# Fitting a minibinder to HPr

How can a protein cover an oily patch while satisfying the polar groups around it? That is the problem posed by this site on the bacterial phosphocarrier protein HPr, where leucine, isoleucine and methionine lie beside charged side chains and exposed backbone. Every structure and binding outcome here is computed, and none is an experimental finding.

Target sequence: MGRTKSSELEIVNPLGLHARAAAKLVGLANKYESEVWIGKDGQEVNGKSILGVLMLACGQGSRISLRVEGKDADKAHGALADLVGAGFGEI

Starting binder, with three helices and 90 residues: MSSSSEEYFYRAKEINRKMTILKSRSGKEYRKFQKIFNKFDDELEDYVKNIDDDDDDDDEELEKLIQKALDKLAEVLEILFRRIFKEEEE

Computed backbone of the complex, before any changes:
């Protein structure tokens, strides 16, 4: 019953994936059973790891990959993509 | 744009670069670093679970916790790098 949903997204908020944005992303990801993987420049990190997400250092305009795998992957991917597209509530 | 934001991302990139070097030079020392990394990551995750979305004070405390984690990780990397370079010195 595992599903995989992947997409490419752009960081649109001025501060990018800084502390608050990372916390929102990880907090939302933790509500789902699916594994969440965030990639940039050939490096992929666990989207449920605050420090991991911060290490990508994604600023405004960065293109990231979002890969979600699990039973609730469609829902998790949709919610996470919406959060990223809304600039983490900072636009 | 803010120079503080650029320094923040620069710090994260610097730590990430050193982690990569450490991993390539010594898997054993990298695993020691990873245990400390995971401890801080768990502490941050626990804090975020209890955060009130409407409380601006939580943002300031989160920044303090993250800065503390970055400081410690940089310090640990310095210690582990000294061990590796000490072994290479003739």

Mutations are always in the binder. Each variant is built on and compared with the reference, the best design so far.

## The rim and the target's Leu17 patch

Q: Binder Glu45 hydrogen-bonds to target Asn30, while Thr20 and Asp53 make no steady contact. What would you anticipate from T20L+E45K+D53I?

A: A predicted improvement, making this the reference. Lys45 lies against target Val26 and Ile50 and hydrogen-bonds to the Lys48 backbone. Leu20 meets target Gln43, Ile53 covers Ala23 and Lys24, and binder Asp54 gains a salt bridge to that lysine. The broader interface probably helps, though no mutation can be credited alone.

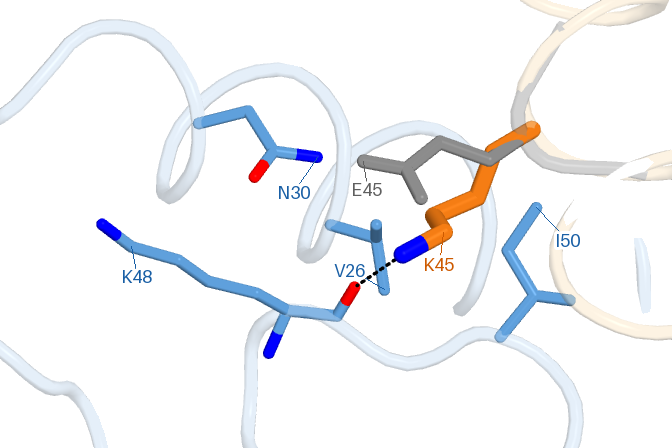
E45K near target Val26, Asn30, Lys48 and Ile50, with the old side chain gray, the new one orange and target residues blue. Only one of the repeated predictions is pictured each time, with dashes for its possible hydrogen bonds; a bond that most other predictions lack is treated as absent in the text.

Q: Binder Leu20 rests on target Gln43; Ala69 contacts target Leu51, which Leu73 grazes. Is L20N+A69G+L73M favourable or unfavourable?

A: Unfavourable in the model. Asn20 hardly reaches target Gln43, and the other two positions lose Leu51. Glycine may also loosen the binder's third helix.

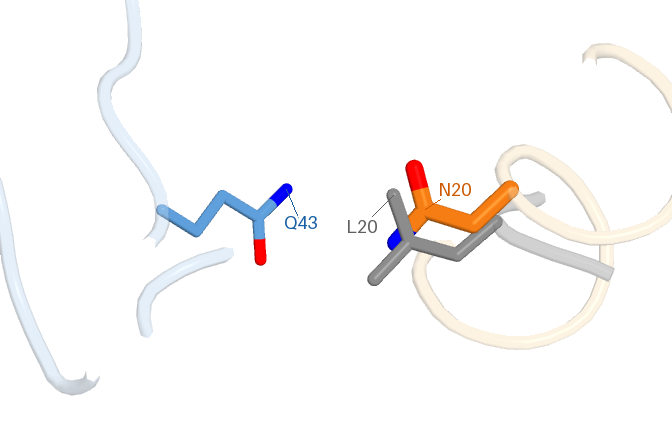
L20N beside target Gln43.

Q: Binder Phe9 spreads over target Gly16, Leu17, Ala57, Cys58 and Gly59. What is the predicted effect of F9K?

A: Neutral, so the reference stays. Lys9 keeps target Ala57 and hydrogen-bonds to the Leu15 backbone, perhaps offsetting the lost ring contacts.

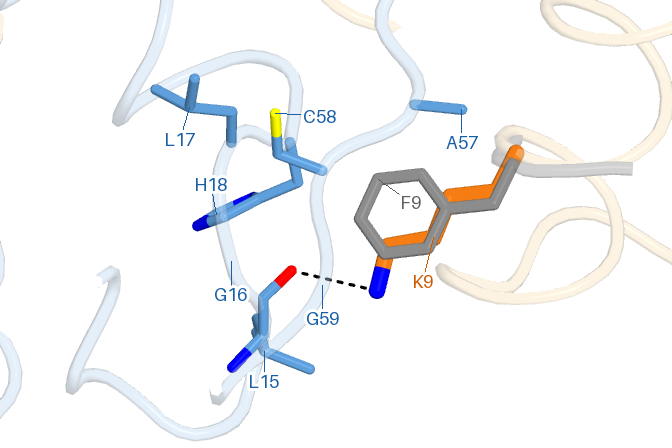
F9K beside target Leu15, Leu17 and Ala57.

Q: Binder Phe9 covers that patch, Phe40 grazes target Leu51, and Leu62 sits on target Ala19. Does F9L+F40Y+L62P strengthen or weaken the complex?

A: It is predicted to weaken it. Leu9 retains only target Ala57, Tyr40 remains marginal, and Pro62 leaves Ala19. Proline, lacking a backbone NH, plausibly disrupts the third helix.

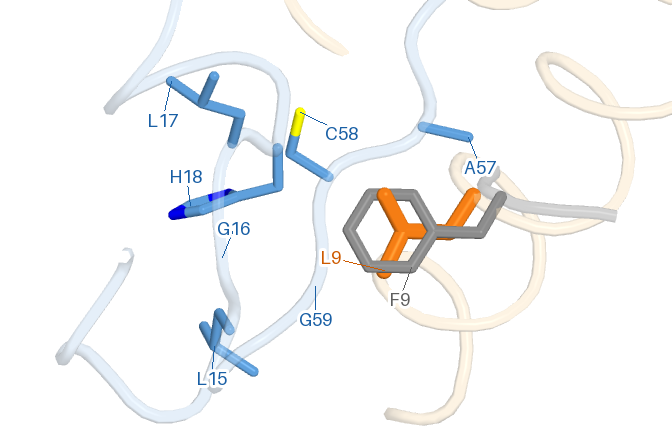
F9L beside target Leu17, Ala57 and Cys58.

Q: Besides Phe9 on its patch, the binder has Leu20 on target Gln43 and Ile66 on target Ala19 and Leu54. What would you expect from F9I+L20W+I66M?

A: A computed decline. Met66 adds target Ile50, but Ile9 keeps only Ala57 and Trp20 finds no steady partner. Larger side chains do not guarantee more contact.

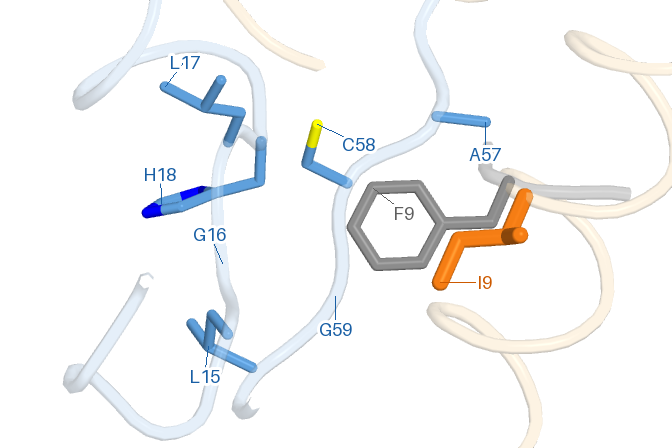
F9I beside target Leu17, Ala57 and Cys58.

## Around the target's Ser49, Leu51 and Met55

Q: Binder Phe37 leans on target Leu51. Is F37M favourable or unfavourable?

A: Neither; the prediction looks neutral, and the reference stands. Met37 preserves the contact, although binder Ala12 loses target Met55. A flexible nonpolar chain apparently serves as well as the ring.

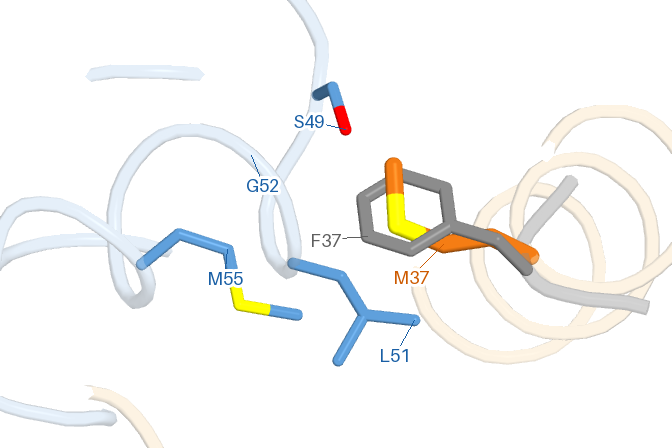
F37M near target Leu51 and Met55.

Q: Binder Ala12 contacts target Met55, Glu63 brushes His18 and Ala19, and Leu73 brushes Leu51. What is the effect of A12L+E63M+L73A?

A: Negative, as modelled. Leu12 reaches target Leu54 as well as Met55, Met63 remains peripheral, and Ala73 loses contact. Binder Phe9 and Leu20 slip off target Gly59 and Gln43, respectively, so added bulk at position 12 may displace the first helix.

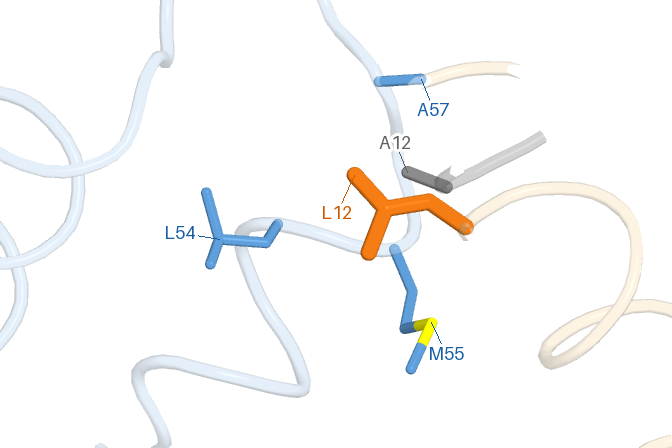
A12L near target Leu54, Met55 and Ala57.

Q: Binder Asp41 nestles against target Ser49 and Leu51, hydrogen-bonding to Ser49 and the backbone of Ile50 and Leu51. Does D41V strengthen or weaken the complex?

A: The model says it weakens it. Val41 still touches target Ser49 and Leu51, but the hydrogen bonds vanish, as do binder Lys45's contacts. The carboxylate probably caps exposed NH groups at the start of the target's helix, which valine cannot do.

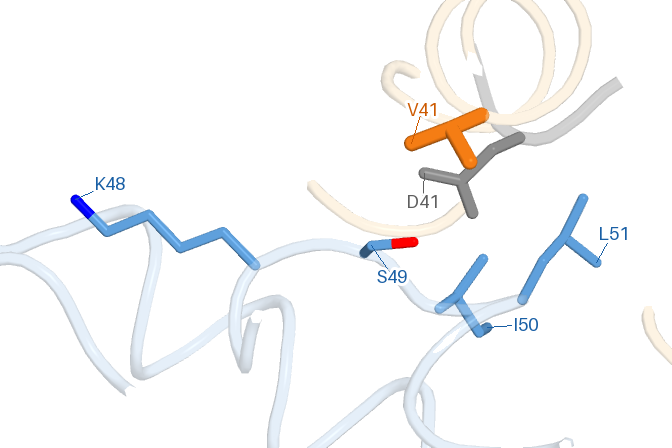
D41V near target Ser49, Ile50 and Leu51.

## The first helix and the polar border

Q: Binder Ile15 rests on target Met55, Leu20 rests on Gln43, and Asp54 pairs with Lys24. What would you anticipate from I15R+L20M+D54E?

A: A predicted decline. Glu54 maintains the salt bridge, but Arg15 and Met20 only skim their partners. Binder Ala12 and Asn16 also lose target Met55, whose oily surface may be a poor neighbour for arginine's charge.

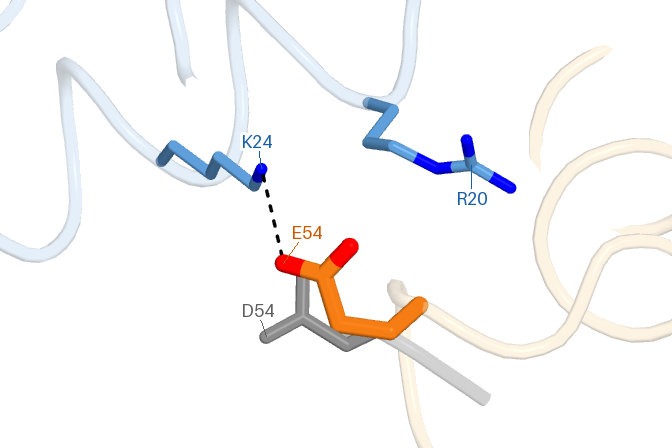
D54E near target Arg20 and Lys24.

Q: Binder Asn16 hydrogen-bonds to target Gln43 and contacts Met55, Leu62 sits on target Ala19, and Phe9 covers the Leu17 patch. Is F9N+N16T+L62M favourable or unfavourable?

A: Neither, by prediction, so nothing is kept. Asn9 holds only target Ala57, Thr16 scarcely reaches either partner, and Met62 stays on Ala19. The contacts do not explain why these losses cost so little.

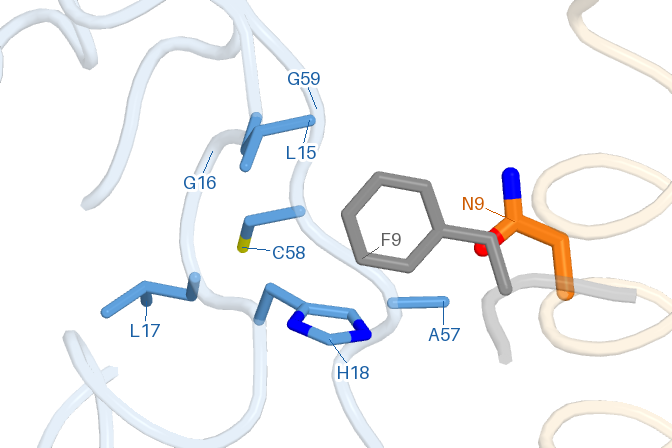
F9N beside target Leu17, Ala57 and Cys58.

Q: Binder Asn16 still links target Gln43 and Met55. What is the effect of N16I?

A: Negative, in the computation. Ile16 keeps target Met55 but cannot hydrogen-bond to Gln43, which binder Leu20 also loses. The Thr16 variant lost that bond without an overall penalty, so isoleucine's greasy bulk may be part of the trouble.

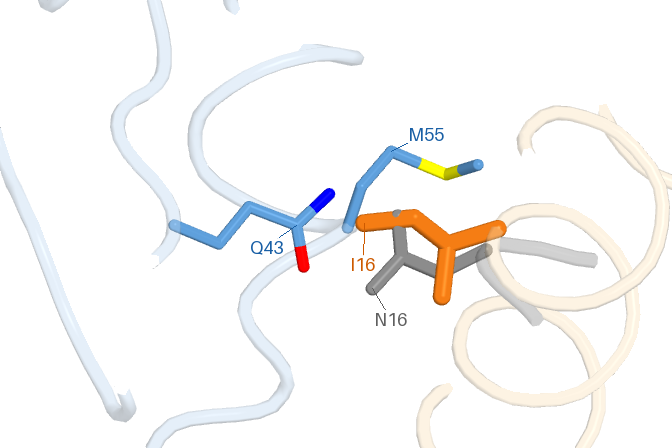
N16I near target Gln43 and Met55.

Q: In the reference, binder Tyr8 contacts target Ala19. Does Y8I strengthen or weaken the complex?

A: It is predicted to strengthen it, and this becomes the reference. Ile8 has no steady target contact, so the contacts leave the gain unexplained. Perhaps the ring fitted awkwardly.

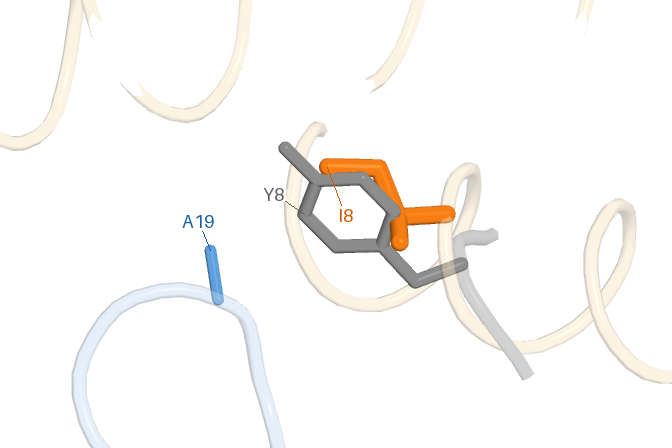
Y8I near target Ala19.

## The central helical face

Q: Binder Asp41 hydrogen-bonds to target Ser49 and the neighbouring backbone, Glu63 grazes Ala19, and Leu73 grazes Leu51. What would you expect from D41K+E63V+L73A?

A: A steep predicted decline. No reliable bound arrangement emerges, so new contacts cannot be assigned. Lysine cannot accept the hydrogen bonds that aspartate did, making it the likeliest cause among the three.

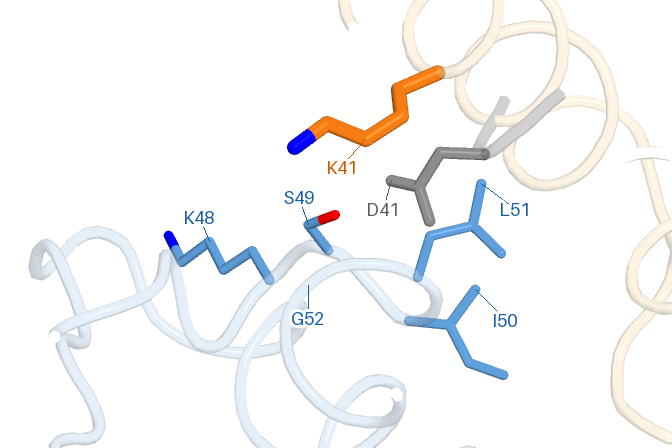
D41K near target Ser49, Ile50 and Leu51.

Q: Binder Ala12 and Ile15 contact target Met55, and Lys13 contacts target Ala57. Is A12L+K13M+I15L favourable or unfavourable?

A: Unfavourable, as computed. Leu12 again adds target Leu54 and Met13 keeps Ala57, but Leu15 of the binder nearly leaves Met55. As in the earlier Leu12 variant, binder Leu20 loses target Gln43, consistent with crowding at position 12.

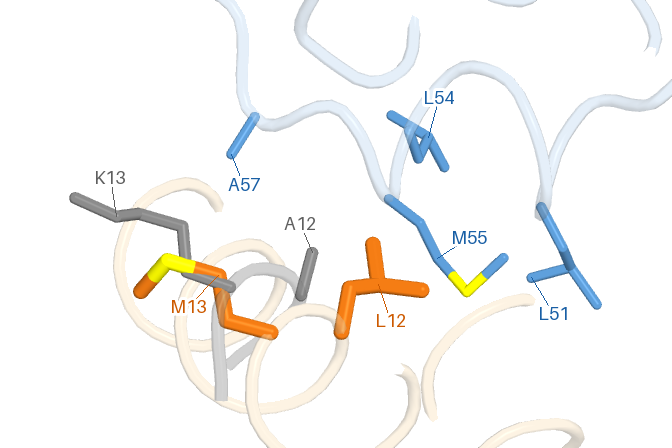
A12L and K13M near target Leu54, Met55 and Ala57.

Q: Binder Leu62 sits on target Ala19. What is the effect of L62F?

A: Neutral in the prediction, leaving the reference unchanged. Phe62 extends to target Ala23 and Ile50, and binder Ile53 gains a backbone hydrogen bond to target Arg20. Binder Ala69 loses target Leu51, however, so gains and losses may cancel.

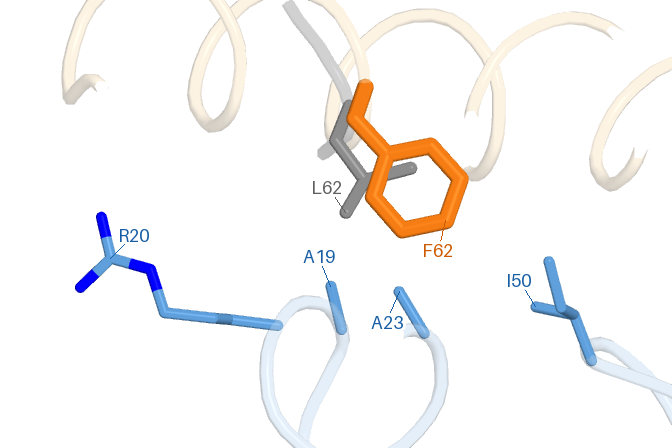
L62F near target Ala19, Arg20, Ala23 and Ile50.

Q: Binder Ile15 contacts target Met55, Ile66 contacts Ala19 and Leu54, and Phe85 has no steady target partner. Does I15V+I66V+F85G strengthen or weaken the complex?

A: The model says it strengthens it, giving a new reference. Val15 keeps target Met55, Val66 keeps only Leu54, and Gly85 makes no steady contact. Binder Leu62 now reaches target Arg20. Smaller side chains may let the helices settle better, but their contributions cannot be separated.

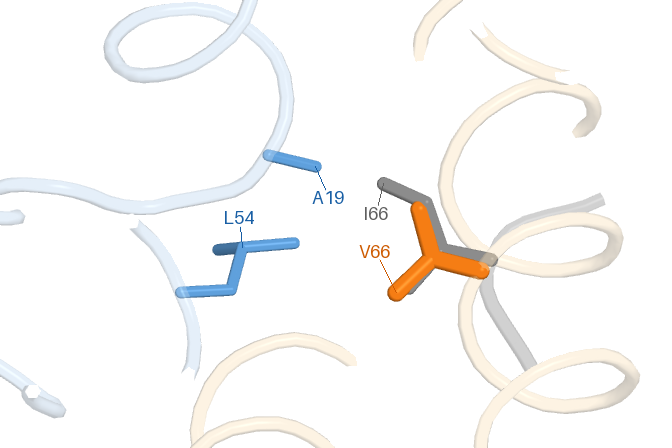
I66V near target Ala19 and Leu54.

Q: Binder Phe9 now covers target Leu17, His18, Ala57 and Cys58, Asp41 retains its hydrogen bonds around target Ser49, and Asp59 forms a salt bridge with target Arg20. What would you anticipate from F9H+D41I+D59E?

A: A large predicted decline. Glu59 preserves the salt bridge and His9 keeps only target Ala57. Ile41 makes no hydrogen bonds, and binder Lys45 loses its contacts, echoing D41V and pointing to position 41 as the probable main cause.

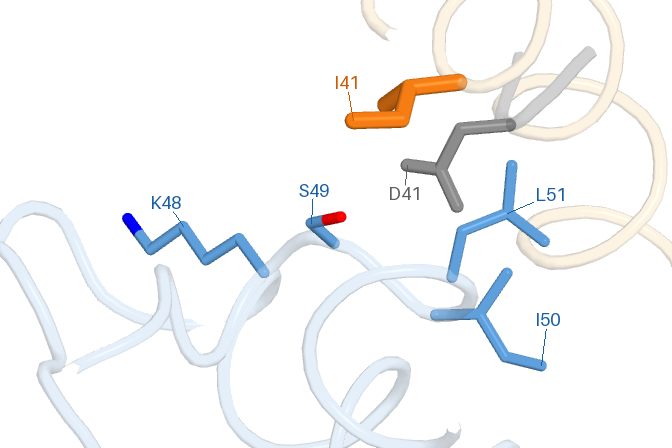
D41I near target Ser49, Ile50 and Leu51.

## What HPr asks of a binder

The best design carries Y8I+I15V+T20L+E45K+D53I+I66V+F85G. Its interface is confidently modelled, and it is predicted to be far better than the start.

Final sequence: MSSSSEEIFYRAKEVNRKMLILKSRSGKEYRKFQKIFNKFDDELKDYVKNIDIDDDDDDEELEKLVQKALDKLAEVLEILFRRIGKEEEE

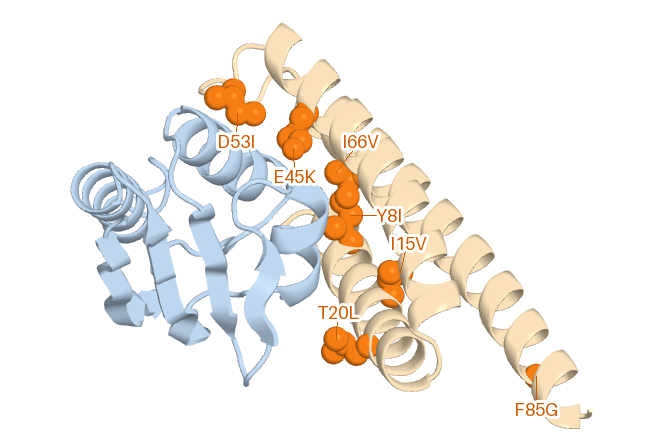
The final complex, with the target pale blue, the binder pale orange and side chains that differ from the start as orange spheres.

The predictions most clearly favour aspartate at binder position 41, accepting hydrogen bonds from target Ser49 and the Ile50 and Leu51 backbone. Around it, they favour nonpolar cover: binder Phe37, Leu44 and Ala69 on target Leu51, compact Ala12 and Val15 on Met55, and Val66 on Leu54.

At the rim, the favoured design places binder Asn16 and Leu20 against target Gln43, Lys45 along Val26 and the Lys48 backbone, and Ile53 over Ala23. Binder Asp54 and Asp59 answer the positive charges of target Lys24 and Arg20.

Binder position 9 tolerates lysine, 37 methionine and 62 phenylalanine, while position 8 prefers isoleucine to tyrosine. The predictions argue against replacing Asp41 or putting isoleucine at 16 and, less directly, against bulk at 12 or helix-breaking residues at 62 and 69.